Designing a minibinder against a type I restriction-modification specificity protein

The binder covered an exposed strand, a neighbouring hydrophobic patch, and a lysine-rich loop and short helix on its target, a Gammaproteobacterial protein containing a type I restriction-modification DNA specificity domain. All structures and outcomes here were computed, and none was verified by experiment.

Target sequence: MVDNGVPYIQATHIKNGRVNFDDGYFVTKSWSNKKHKSILMAGDVLIVQTGAGTGDIGLVTEFEQGYNCHALIILQPMGEVIDGSYLSLILRSAYGQSVLYSIRTGGMHPHLNCSEVKFVKIPVPSLEEQRAIYDFVLKINDVYSRLMDVTTKQIALMQERRTALISAAVTGKIDLRGWTQPAEEAAE

Starting binder, 64 residues: MSEELARLLAELNRLAREEDSDPEDEARVKERIREVALEEGREPLMFIRDEADGRYDYEPAPPQ

The binder had two helices and two strands. Its first strand, L45 to A52, paired through backbone hydrogen bonds with target L72, I74, Q76 and M78, while its helices and their connecting loop met target H36 and K37. Each variant carried mutations to the current lead, meaning the best binder so far, and was compared with it.

1. With D50→T and E51→V in the first strand, computed binding went down. Binder D50 had hydrogen-bonded to target Q49 and touched C114, while binder E51 had lain against target S38, C69 and H70 and bonded to the backbone of A71 and L72. The variant could not be placed reliably on the target. Losing both carboxylates may have loosened this end of the strand, and the starting design stayed the lead.

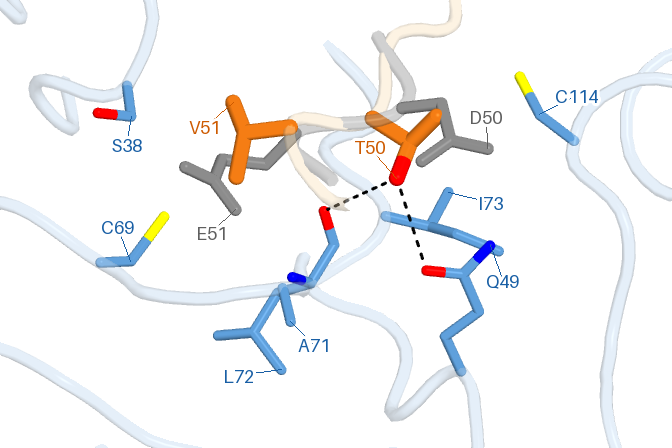
E51→V and D50→T are shown near target S38, Q49, A71 and C114, with old side chains gray, new ones orange and target residues blue. Throughout, dashed lines are the polar contacts of just the one model drawn; only those that persist from model to model count as bonds in the text.

2. P60→I and A61→D, in the second strand, were predicted to improve binding greatly. Neither original residue had touched the target consistently. Afterwards I60 only grazed target M78 and D61 had no lasting partner, so the contacts did not explain the gain. Isoleucine generally suits a strand better than proline, which lacks a backbone NH, but that explanation was untested. Both mutations were carried forward.

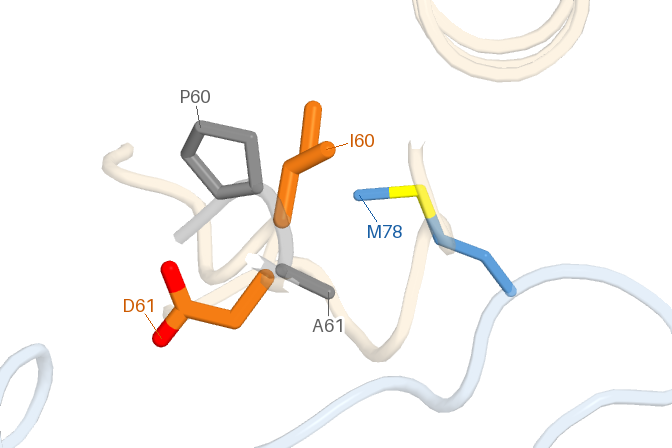
P60→I and A61→D are shown with target M78.

3. The variant with P44→K, D50→N and E59→Q was predicted to bind far more weakly. Position 44, just before the first strand, moved from target M78 to V124. N50 kept target C114 but lost the hydrogen bond to Q49, while Q59 gained bonds to the backbone of target K118 and V120. Elsewhere, binder S21 and E26 lost contacts with target K37. Making the binder less negative may have suited this lysine-bearing surface poorly.

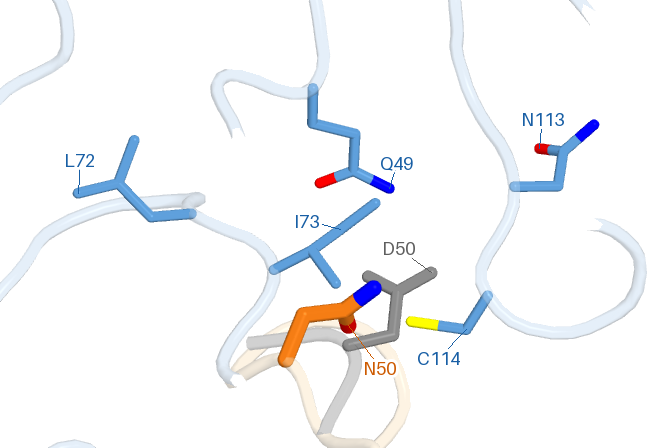
D50→N is shown among target Q49, I73, N113 and C114.

4. Combining L15→Y, E18→T and F47→Y sent computed binding sharply down. Y15, in the first helix, and T18, in the following loop, both used their backbones to bond to target K37. Y47 preserved the strand pairing with target Q76 and the contact with M78. Farther along, however, binder E51 lost target A71 and its backbone bond to L72. The mutated sites themselves offered no clear explanation.

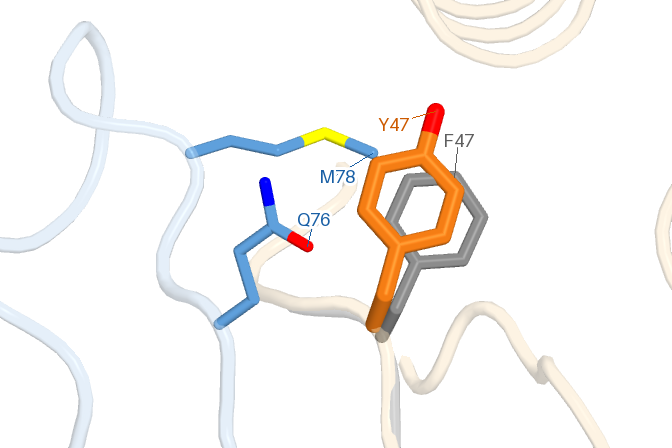
F47→Y is shown beside target Q76 and M78.

5. P23→E, M46→R and I48→T made the design much less likely to bind, by the model. Binder P23, in the second helix, had rested on target H36. From the first strand, M46 had reached target L75 and L87, and I48 had met L75, C114 and K118. No dependable bound structure emerged. Putting a charge and a hydroxyl against that hydrophobic patch was a plausible cause, since burying polar groups without partners is costly.

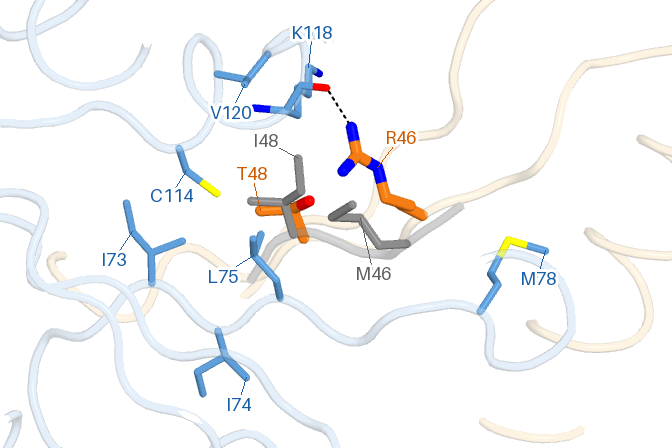
I48→T and M46→R are shown near target I73, L75, C114 and K118.

6. M46→W with A52→L gave what was expected to be a weaker binder. W46 still met target L75 and L87, and L52, at the strand's end, added target Q49 to its contact with A71. Yet binder E18 and E26 lost contacts with target K37, and binder L45 left V81. The bulkier side chains may have shifted the binder's seating, so the lead was kept.

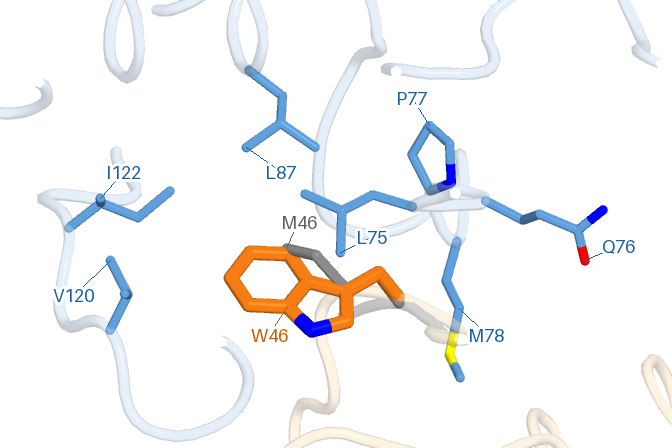
M46→W is shown among target L75, P77, L87 and I122.

7. A16→D and D50→I were predicted to impair binding severely. Binder A16 had sat against target K37 from the first helix, and D50 had bonded to target Q49. The variant had no well-defined position on the target. Isoleucine could not have supplied that side-chain hydrogen bond, and aspartate tends to destabilize helices, so either mutation might have contributed.

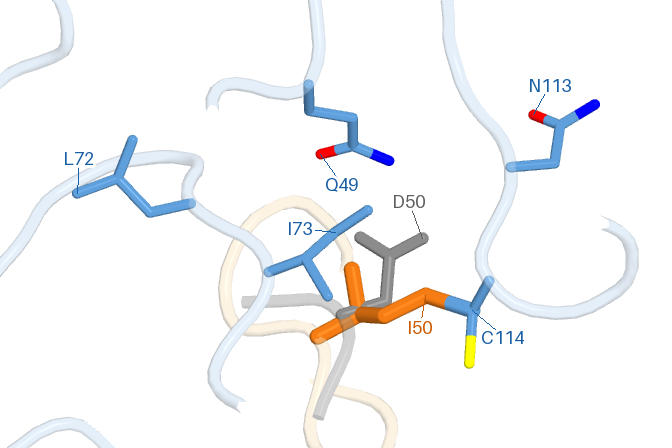
D50→I is shown near target Q49, L72, I73 and C114.

8. Computed binding fell with D50→S and I60→L. The shorter S50 still touched target C114 but no longer bonded to Q49, and L60 gave up the faint contact that isoleucine had made with target M78. Leucine also favors strands less than isoleucine does. The pair did not reveal which change mattered, and neither was retained from this variant.

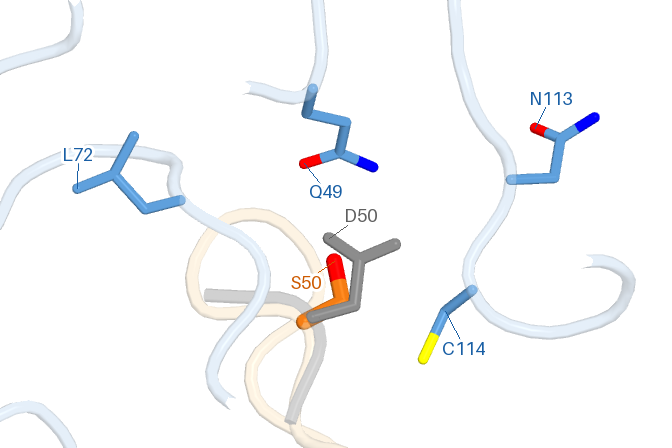
D50→S is shown with target Q49, L72, N113 and C114.

9. After E18→M and I48→R, the design was far less likely to bind, by the model. Binder E18 had bonded to target K37 through its backbone, something methionine could also do in principle. I48 had lain against target L75, C114 and K118, where arginine would bring a positive charge to a hydrophobic site beside a lysine. That made position 48 the likelier problem, although no trustworthy complex was available to confirm it.

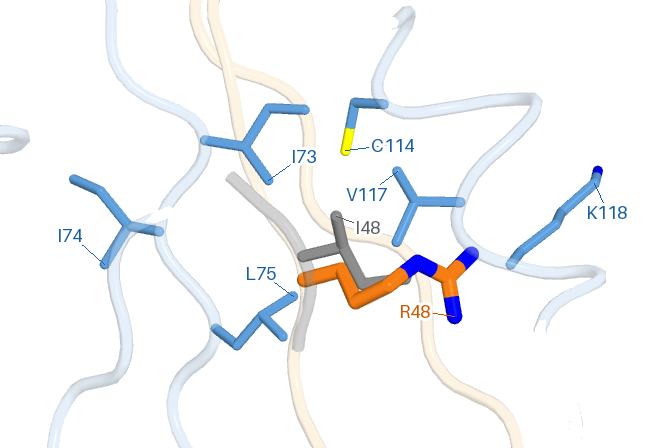
I48→R is shown among target L75, C114, V117 and K118.

10. M46→D together with E59→N drove computed binding far down. Binder E59 had only brushed target M78, K118 and V120, whereas M46 had packed against L75 and L87. The variant's placement was again uncertain. Both charged replacements for M46 had now accompanied the loss of a clear binding mode, while tryptophan had preserved one, suggesting that this site preferred a nonpolar side chain.

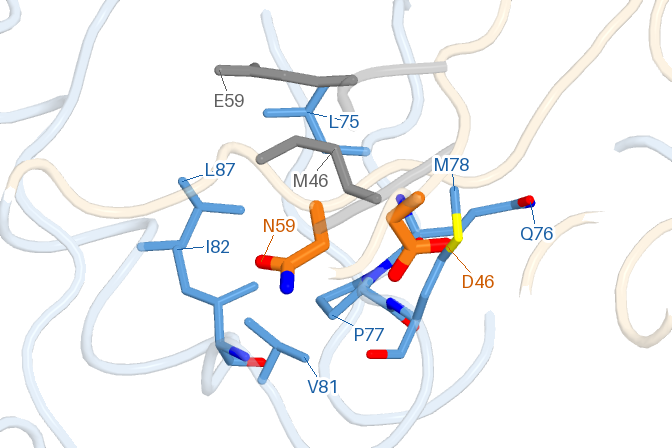
M46→D and E59→N are shown with the variant laid onto the earlier design's pose, near target L75, M78, V81 and L87.

11. E26→I and D50→E produced what was expected to be a much weaker binder. In the second helix, I26 still touched target K37 but could not form the salt bridge that glutamate had made. E50 kept the bond to target Q49 and the contact with C114, and also reached N113. The lost charge pair was the clearest cost, though the longer side chain at 50 may also have fitted poorly.

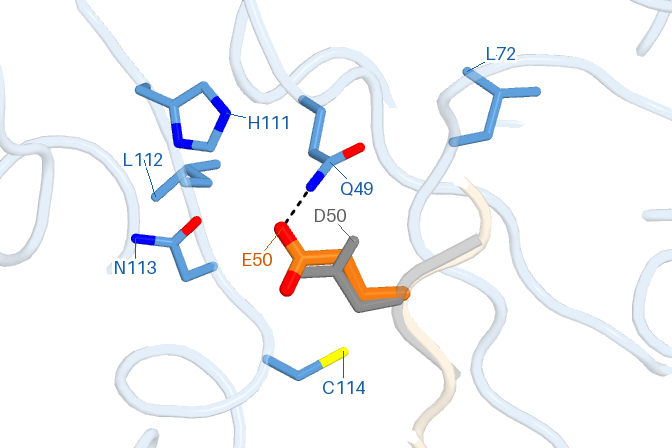
D50→E is shown near target Q49, H111, N113 and C114.

12. With I48→V, R49→K and R55→N, the design was predicted to bind much more weakly. V48 kept isoleucine's partners, target L75, C114 and K118, and K49 maintained the backbone pairing with target I74. N55, in the second strand, lost a marginal contact with target C114, and binder E51 left A71. The smaller valine may have filled its site less fully, but these modest changes did not account for so large a drop.

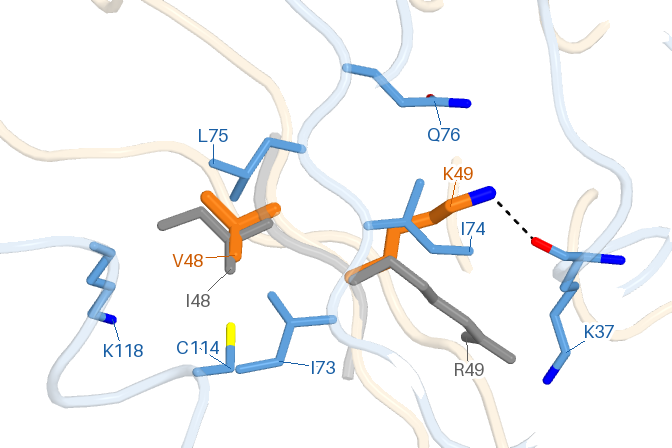
I48→V and R49→K are shown with target K37, I74, L75 and K118.

13. D50→S, Y56→W and D57→E raised computed binding. In the second strand, tyrosine had scarcely reached target K37 and Q76, whereas W56 lay against K37, S38 and I74. Its broad ring plausibly covered more nonpolar surface. S50 exchanged target Q49 and C114 for I73, and E57 gave up a salt bridge with target K118 to touch C114. Binder E51 also lost its backbone pairing with target L72, so neither that bond nor the one to Q49 was indispensable. Serine had fared differently in variant 8, pointing to the importance of the accompanying mutations. All three entered the current lead.

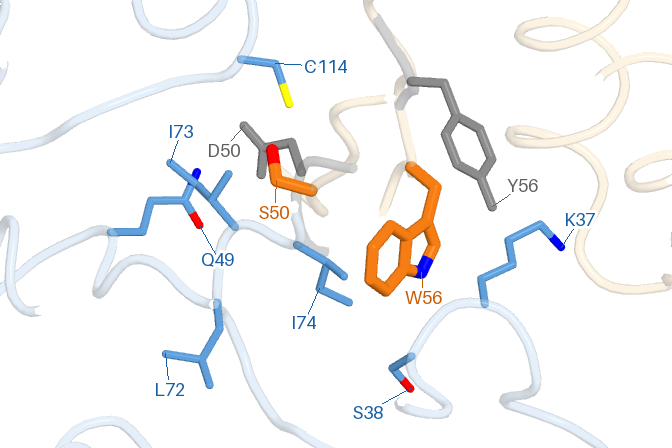
D50→S and Y56→W are shown among target K37, S38, I73 and I74.

14. L45→V and D61→A were predicted to make the binder hold more tightly. V45 kept the backbone bond to target M78 and the contacts with V81 and V124, trading I122 for I82. Valine's compact, branched shape may have suited this strand position. Restoring alanine at 61 turned a glancing contact with target K118 into a steady one, and binder P63 joined it there. Both mutations were kept, with their separate contributions unresolved.

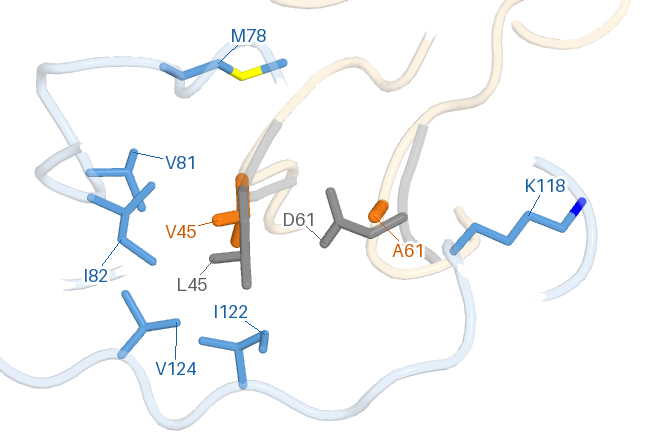
L45→V and D61→A are shown with target M78, V81, I82, K118 and V124.

15. E19→Q and E59→F were predicted to impair binding. In the current lead, binder E19 in the loop had formed a salt bridge with target K35, and E59 one with target K118. Q19 only skimmed the target's lysine-rich loop, while F59 kept C114, S115 and K118 as neighbours but offered no charge. The loss of these salt bridges was a reasonable explanation, and the glutamates stayed.

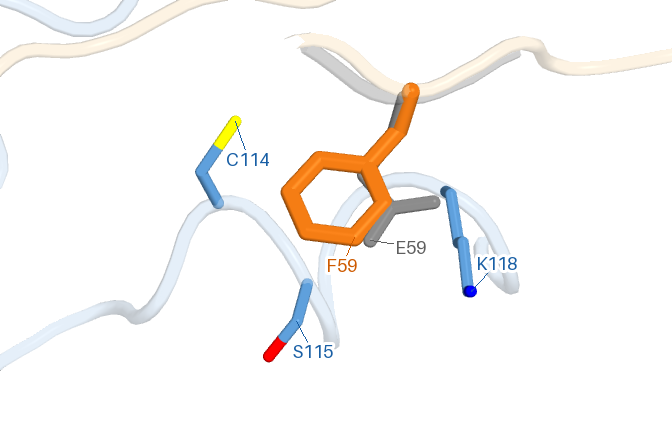
E59→F is shown beside target C114, S115 and K118.

16. The E18→K and F47→L variant was less likely to bind, by the model. Both positions kept their backbone bonds, to target K37 and Q76 respectively, but leucine lost the ring's contact with target M78. Aromatic rings often sit well against methionine, and K18 also brought positive charge near target K37. Either effect could have mattered.

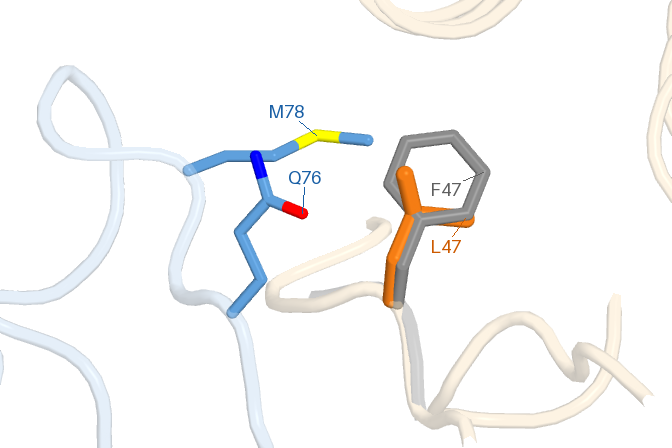
F47→L is shown with target Q76 and M78.

17. Computed binding declined with L15→E, A16→W and S21→L. Positions 15 and 16 lost their light contact with target K37, and L21 replaced serine's hydrogen bond to K37 with a backbone bond to target H36. Binder E18, E19 and E26 also lost their polar links to target K35 or K37. New bonds from binder L12 and E26 apparently did not compensate for this rearrangement.

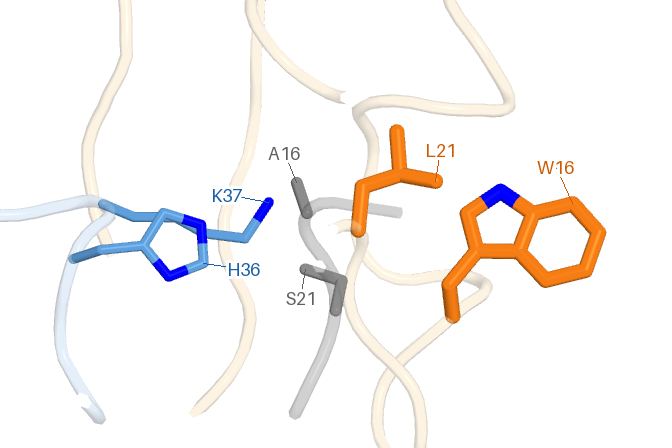
S21→L and A16→W are shown near target H36 and K37.

18. S21→E with F47→N was expected to give a far weaker binder. E21 gained a salt bridge with target K37 and a hydrogen bond to H36. N47 stayed paired with target Q76 but lost M78, and asparagine is also a poor strand former. Position 47 was therefore the likelier liability, although tyrosine had kept M78 in variant 4 without securing a good outcome. The lead was unchanged.

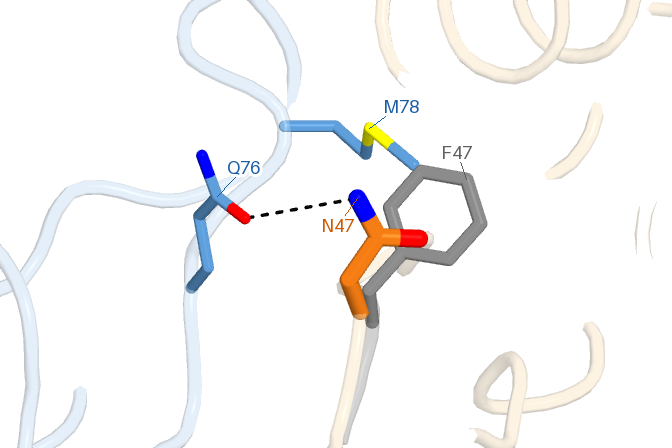
F47→N is shown beside target Q76 and M78.

The best design was variant 14, which had a confidently modelled interface and was predicted to bind far more tightly than the start. It carried L45→V, D50→S, Y56→W, D57→E and P60→I.

Final binder: MSEELARLLAELNRLAREEDSDPEDEARVKERIREVALEEGREPVMFIRSEADGRWEYEIAPPQ

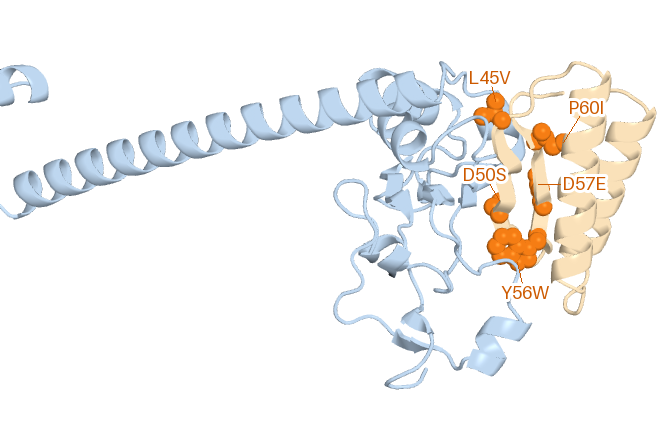
The final complex is shown with the target pale blue, the binder pale orange and the side chains that differ from the start as orange spheres.

Overall, the predictions favored a binder strand paired with target I74, Q76 and M78 through binder R49, F47 and V45. Its hydrophobic side chains carried the centre of the interface: V45 against target V81, I82 and V124, M46 against L75 and L87, F47 against M78, and I48 against L75, C114 and V117. Beside them, the best design placed a small S50 on target I73 and a large aromatic W56 across K37, S38 and I74, with the strand-friendly I60 farther along.

Around that centre, the predictions favored acidic residues facing lysines: binder E19, E26 and E59 opposite target K35, K37 and K118, supported by S21's hydrogen bond to K37. They argued against charged or polar residues at binder 46 and 48, replacing F47, and removing those salt bridges. Because every variant combined mutations, these preferences remained inferences, and additional contacts alone were no guarantee of better predicted binding.